# Minibinder substitutions against a Tissierellia macro domain-containing protein

An exposed β-strand edge offers a binder backbone hydrogen bonds, but water competes for them and for the charged side chains nearby. This site on a macro domain-containing protein from Tissierellia poses that problem, mixing a strand edge with nonpolar patches and charged residues. All structures and binding outcomes here come from computational prediction, not measurement.

Target sequence: MDIRVVSESIFDIESDCIVYFVDNAFSSEDTMELVSKAGDRLLDVFSKISSFATGEFKIVPAFNLKTTYVIISSIPQRIENEEDEKFLEEIFSNILSGIEKYEFNTIAVDVTRLSNSYSSKHSEVFKRFLRNVKKDIVVFMCK

Starting binder, 65 residues: MEEEERYAFRDDDGNVVIIRFFYDKRDGYPFFIIEVRPPSSDVPVSSPRSYRRLLALPRRALRRR

Modelled complex:
């Protein structure tokens, strides 16, 4: 895994896709910034999404973003024990498998948002997962 | 009124993949949603032909723009 820590936002860096984390409520508060950057057509796409179960992810067009696709991933709000950590790692593994199947080569993730909107434990698990995975994919860890 | 084309299949990992295409009758900009659900998902799936071709459809749709 080629891991690059960058100061640019996920919205400003060129990539094949960004990974954007939400909770299972899929609330407008979670997606407000994403929609403001991608444009109103993303709202049309979201109108076709009725709900998310935790652990599911969806791939949608990125419209006005510099990336081509957005992966929207529903993750648990809390990590309280080792079993929760393993579940989160499984979610990341499933996303990475999808990334390979769709032949994406570069992805961008906002690790600061992951820490701030969820917890430092979520971002720690994500970084640990990336270190333990051997794939020909470039990951931009955006602040 | 929008029209939807839908393809549902299981991938090599057992995940249920649903590809949904939307067309706006008036002058639509077709768009898609790829939904990936865990193997335990109880979603009806059709018999797959070659799901590799189905995975390529969203990329082809984007290139037409």
């Amino acid at each position: 895994m080629d891991i690059r820590v960058v100061s640019e936002s996920i919205f400003d860096i060129e990539s094949d896709c960004i990974v954007y984390f939400v909770d299972n409520a899929f609330s407008s508060e979670d997606t407000m910034e994403l929609v403001s950057k991608a444009g109103d057509r993303l709202l049309d796409v979201f109108s076709k999404i009725s709900s998310f179960a935790t652990g599911e992810f969806k791939i949608v067009p990125a419209f006005n973003l510099k990336t081509t696709y957005v992966i929207i991933s529903s993750i648990p709000q809390r990590i309280e024990n080792e079993e929760d950590e393993k579940f989160l790692e499984e979610i990341f593994s499933n996303i990475l498998s999808g990334i390979e199947k769709y032949e994406f080569n570069t992805i961008a993730v906002d690790v600061t948002r992951l820490s701030n909107s969820y917890s430092s434990k979520h971002s720690e698990v994500f970084k640990r997962f990336l270190r333990n995975v051997k794939k020909d994919i470039v990951v931009f860890m955006c602040k | 009124m929008e029209e939807e084309e839908r393809y549902a299949f299981r991938d090599d990992d057992g995940n249920v993949v649903i590809i949904r295409f939307f067309y706006d009758k008036r002058d639509g900009y077709p768009f898609f949603i790829i939904e990936v659900r865990p193997p335990s998902s109880d979603v009806p799936v059709s018999s797959p032909r070659s799901y590799r071709r189905l995975l390529a459809l969203p990329r082809r749709a984007l290139r037409r723009r």

The binder's third strand pairs with target Phe57 and Ile59, while its helix lies against target Tyr69 and Tyr102. Each step is compared with the reference, the best design up to that point.

## Step 1: F22W + A61L

With F22W + A61L, the binder is predicted to bind better. On the binder's second strand, Phe22 touches only target Lys48, whereas the larger Trp22 also covers Val45. Binder Leu61, like the alanine before it, has no lasting target contact. The added nonpolar coverage is a plausible cause, though the substitutions are not separated. This design becomes the reference.

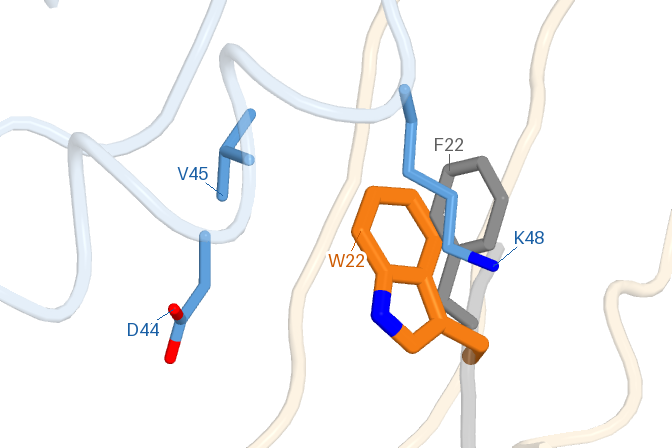
F22W beside target Asp44, Val45 and Lys48, with the old side chain gray, the new one orange and target residues blue. Each close-up shows one of several predicted models, with close polar atoms joined by dashes; the text follows the consensus of the predictions, so the two can differ.

## Step 2: R20I + L62F

For R20I + L62F, the computed effect on binding is unfavorable. Binder Arg20, on the second strand, lies along target Lys48 and hydrogen-bonds to its backbone; isoleucine has no side-chain donor and loses contact. In the binder helix, Phe62 meets target Pro61 where leucine meets Tyr69. Either change could be responsible, and neither is kept.

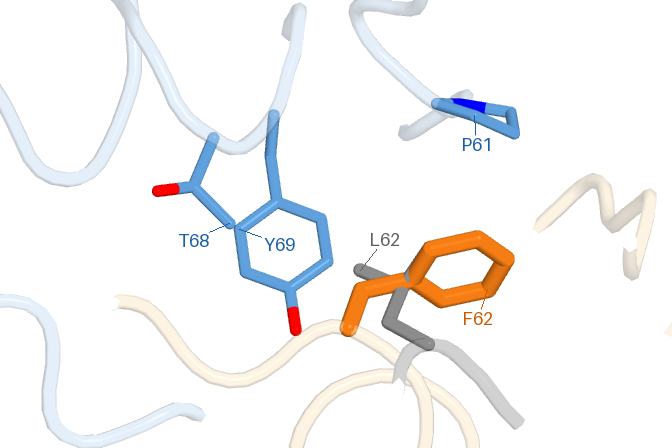
L62F with target Pro61, Thr68 and Tyr69.

## Step 3: D11E + R20K

Judged against the reference, the predicted hold of D11E + R20K is far looser. Glu11, on the binder's first strand, keeps contact with target Lys101 and adds a salt bridge. Binder Lys20, however, only grazes target Lys48 and loses the backbone hydrogen bond, suggesting that positive charge alone cannot replace arginine. The pair is dropped.

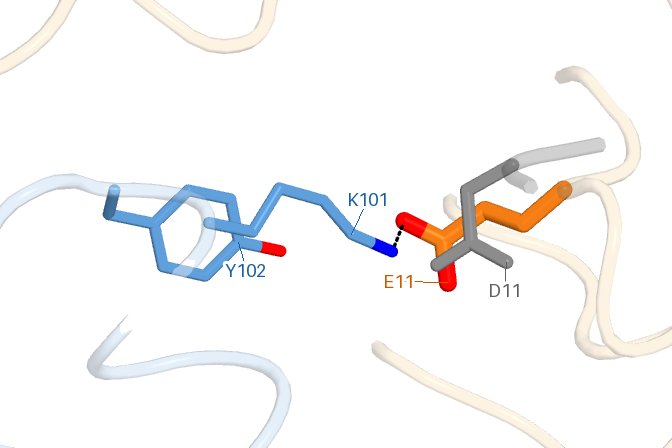
D11E with target Lys101 and Tyr102.

## Step 4: I19L + W22Y

Predicted affinity after I19L + W22Y is much lower. Binder position 19 stays out of the interface. Binder Tyr22 keeps target Lys48 but loses Val45, and binder Tyr29 and Phe31 leave target Phe63. A single ring may be too small here, although Leu19 could also disturb the fold. The reference stays.

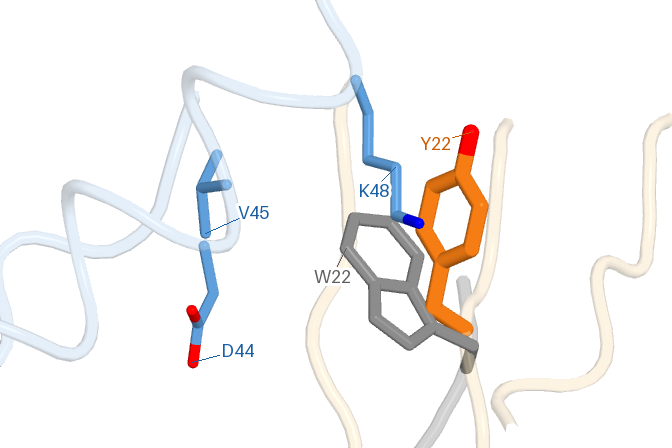
W22Y with target Asp44, Val45 and Lys48.

## Step 5: R26Y + R37K

R26Y + R37K yields a binder predicted to be tighter than the reference. Binder loop position 26 has no stable target contact before or after. On the third strand, Lys37 forms a salt bridge with target Glu56, which Arg37 touches without such pairing in the reference; both sit near the like-charged target Lys58. The bridge may help, but the starting design's arginine makes it too, so the explanation is tentative. Both substitutions enter the reference.

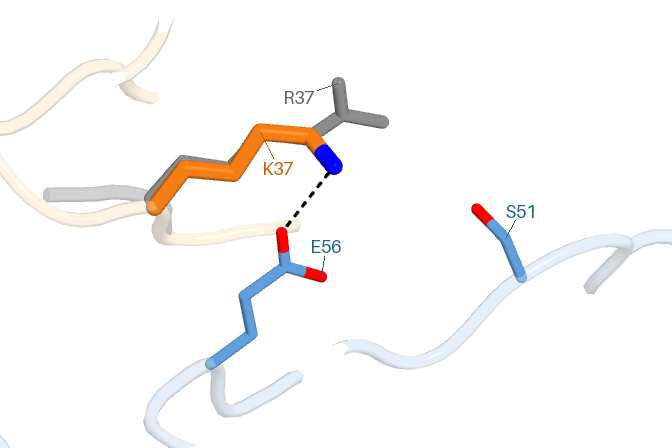
R37K with target Ser51 and Glu56.

## Step 6: F32P + V45L

Should F32P + V45L be adopted, the target is expected to be held far more weakly. Phe32, on the binder's third strand, rests against target Val60, Pro61 and Tyr69. Proline only skims that patch and, lacking a backbone NH, suits a strand poorly. Binder loop position 45 stays clear of the target, making proline the likelier cause. Neither is adopted.

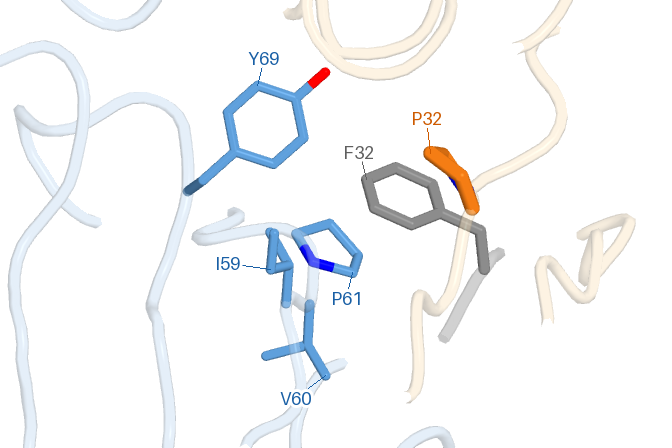
F32P with target Ile59, Val60, Pro61 and Tyr69.

## Step 7: R20Q + P38E

With R20Q + P38E, the binder ends up binding far worse in the prediction. Binder Gln20 preserves the hydrogen bond to target Lys48 but no longer lies along that residue. In a binder loop, Glu38 gains a backbone hydrogen bond to target Glu56, while bringing like charges together. The binder settles differently, and its Trp22 leaves target Val45. The reference is unchanged.

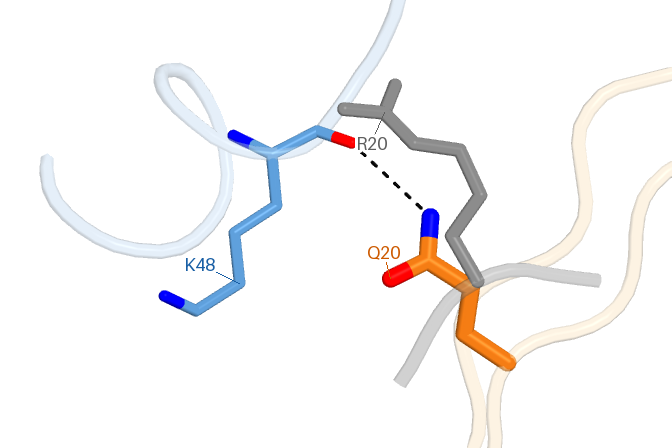
R20Q with target Lys48.

## Step 8: F32P + P58I

The predicted verdict on F32P + P58I is unfavorable. Binder Pro32 again gives up most of the contact around target Pro61. In the binder helix, Ile58 leans on target Tyr102, which proline only brushes. This may partly offset the missing ring, since the drop is smaller than in step 6. The pair is set aside.

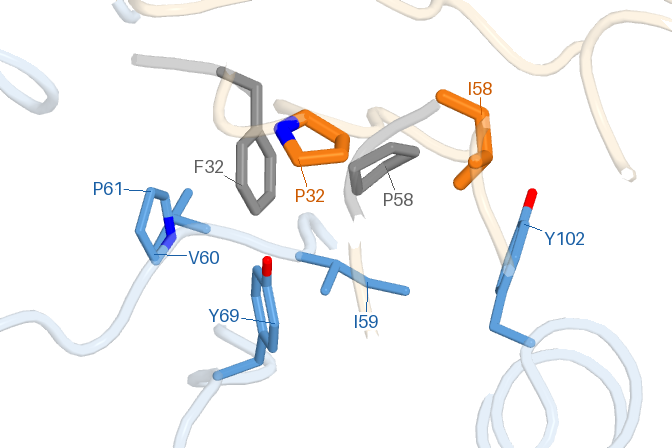
F32P + P58I with target Ile59, Val60, Pro61, Tyr69 and Tyr102.

## Step 9: Y29K + L62A

Relative to the reference, Y29K + L62A has a looser modelled grip. Tyr29, on the binder's third strand, lies against target Arg41 and Phe63; lysine loses that packing and puts a positive charge beside the arginine. Binder Ala62 still reaches target Tyr69, so position 29 is the more evident suspect. Neither is retained.

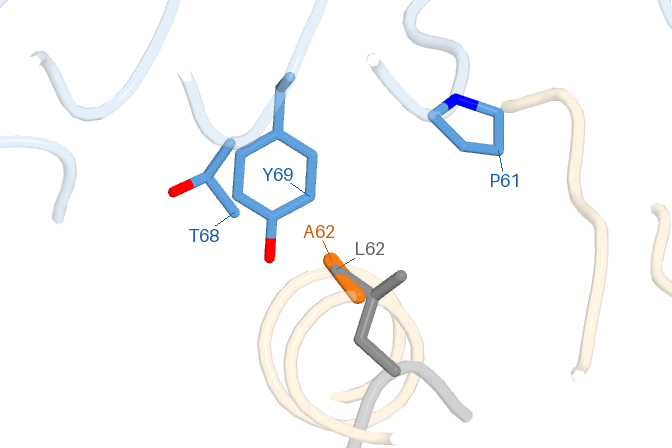
L62A with target Pro61, Thr68 and Tyr69.

## Step 10: W22F + I34L

Computed affinity following W22F + I34L turns out much lower. Binder Leu34 reproduces isoleucine's backbone pairing with target Ile59 and its packing against Ile59 and Tyr102. Binder Phe22 loses target Val45, and binder Phe31 loses target Arg41 and Phe63. The echo of step 4 points toward the smaller ring. The reference stands.

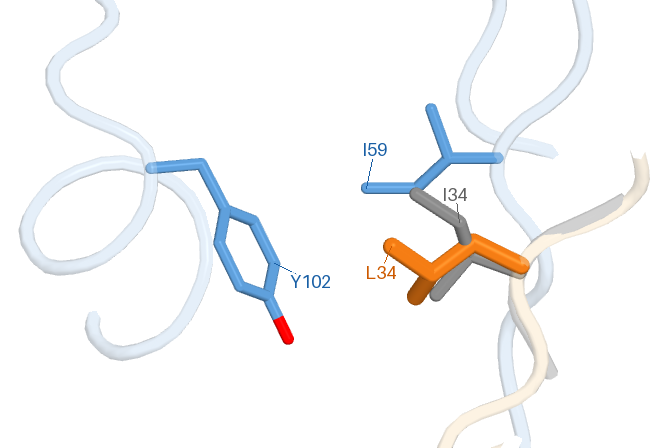
I34L with target Ile59 and Tyr102.

## Step 11: W22S + L55Y

W22S + L55Y gives a far looser predicted binder than the reference. Binder Ser22 touches and hydrogen-bonds to target Lys48 but cannot reach Val45. In the binder helix, Tyr55 adds target Lys101 to leucine's contact with Tyr102. These gains apparently do not replace the indole's coverage, and the pair is discarded.

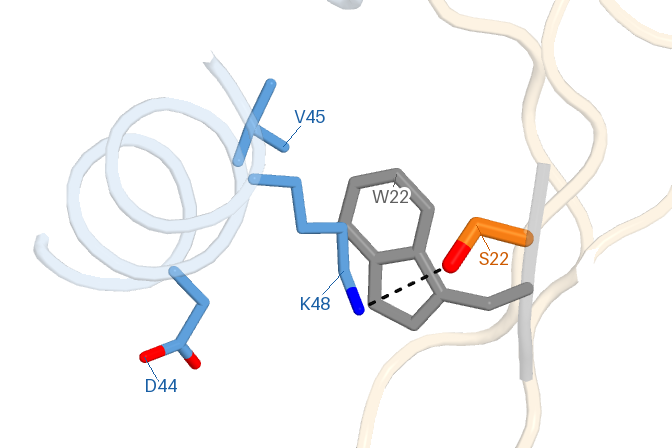
W22S with target Asp44, Val45 and Lys48.

## Step 12: E2I + E4L

With E2I + E4L in place, the target is predicted to be held much more weakly. Both glutamates, at the binder's N-terminus, only graze target Lys48, and their nonpolar replacements make no lasting contact. Such small contact changes do not explain the drop; lost long-range attraction to a lysine-rich surface is one possibility. The glutamates stay.

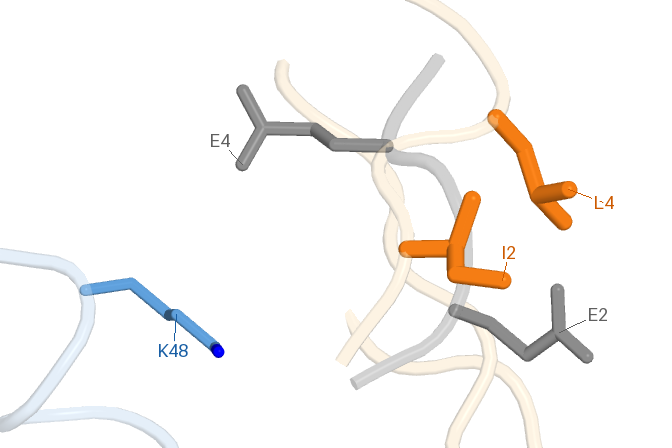
E2I + E4L with target Lys48.

## Step 13: F31V + V36N

As for F31V + V36N, the binder is expected to bind about as well as before. On its third strand, Val31 gives up most of phenylalanine's contact with target Arg41, Val45 and Phe63. Binder Asn36 keeps valine's backbone pairing and packing with target Phe57. A salt bridge between binder Glu2 and target Lys48 may compensate for the lost ring. The reference is kept.

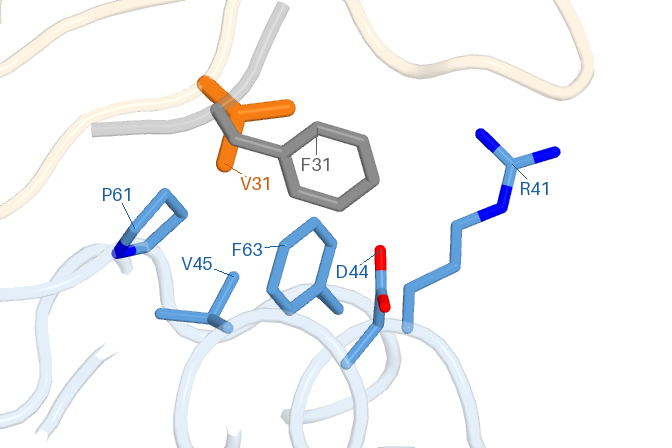
F31V with target Arg41, Asp44, Val45, Pro61 and Phe63.

## Step 14: R20Q + R59K

The computed effect of R20Q + R59K on binding is strongly unfavorable. Binder Gln20 again keeps only its hydrogen bond to target Lys48. In the binder helix, Arg59 hydrogen-bonds to the backbone of target Tyr102, whereas the shorter lysine loses touch with the target. The binder repositions, perhaps because both arginines help anchor it. Neither substitution is kept.

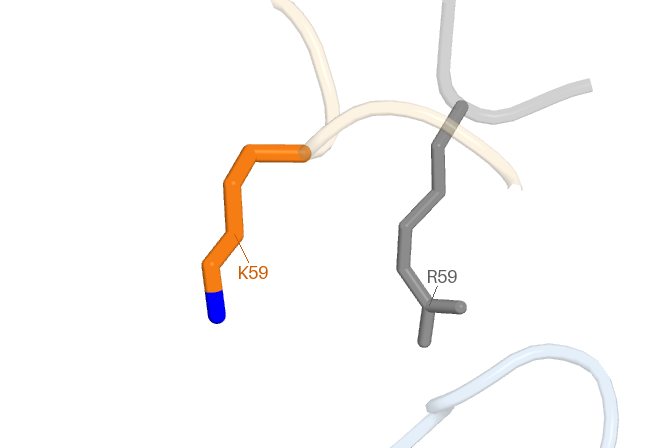
R59K with the old binder laid onto the new pose and no target residue close enough to draw.

## Step 15: F32T + I33S

Against the reference, the predicted hold of F32T + I33S is far looser. Binder Thr32 makes only glancing contact around target Pro61. Its neighbor Ile33 nestles among target Val45, Lys48, Lys58 and Val60, of which serine retains only Val60. Small polar side chains probably leave these nonpolar surfaces poorly covered, and the binder moves. The pair is dropped.

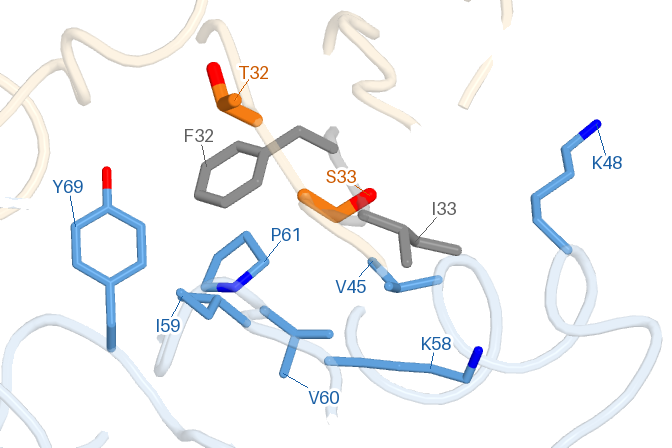
F32T + I33S with target Val45, Lys48, Lys58, Ile59, Val60, Pro61 and Tyr69.

## Step 16: D27E + R59E

Predicted affinity after D27E + R59E is much lower. In a binder loop, Glu27 keeps aspartate's salt bridge to target Arg41 and adds packing. Binder Glu59 cannot donate arginine's hydrogen bond to the backbone of target Tyr102, which may account for the loss. Binder Tyr29 also leaves target Arg41 and Phe63. The reference stays.

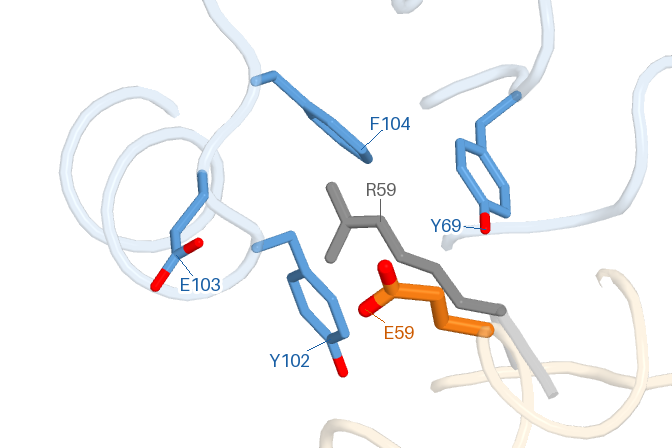
R59E with target Tyr69, Tyr102, Glu103 and Phe104.

## Final design

The best design comes from step 5 and carries F22W + R26Y + R37K + A61L. It is predicted to bind far better than the start, with a confidently modelled interface.

Final sequence: MEEEERYAFRDDDGNVVIIRFWYDKYDGYPFFIIEVKPPSSDVPVSSPRSYRRLLALPRRLLRRR

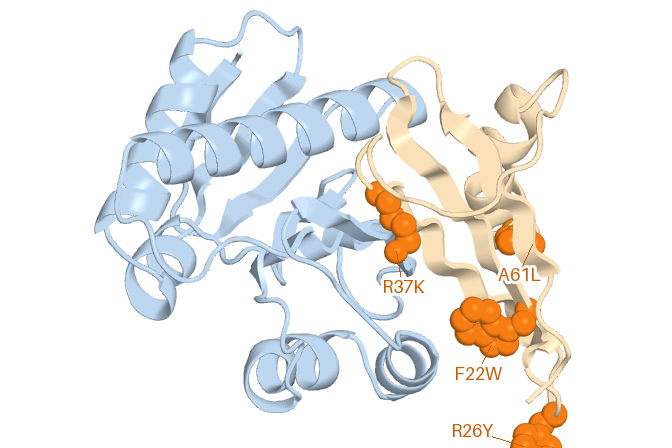
The final complex, with the target pale blue, the binder pale orange and side chains that differ from the start as orange spheres.

## What this target wants

The predictions favor a strand that pairs through binder positions 34 and 36 with target Ile59 and Phe57, supported by large nonpolar side chains. These are binder Trp22 over target Val45 and Lys48, Tyr29 against Arg41 and Phe63, Phe32 around Pro61, and Ile33 between Val45 and Val60. Binder positions 31 and 36 appear more tolerant.

Around this core, the predictions favor arginines at binder positions 20 and 59, donating hydrogen bonds to the target backbone. Complementary charges complete the rim: binder Asp11 and Asp13 by target Lys101, Asp27 by Arg41, Glu35 by Lys58, and Lys37 by Glu56.

The predictions disfavor smaller residues at binder positions 22, 32 and 33, proline in the pairing strand, positive charge beside target Arg41, and nonpolar replacements for the N-terminal glutamates. Because every step changes two residues, these preferences are inferences, best supported where a pattern recurs, as at binder positions 20, 22, 32 and 59.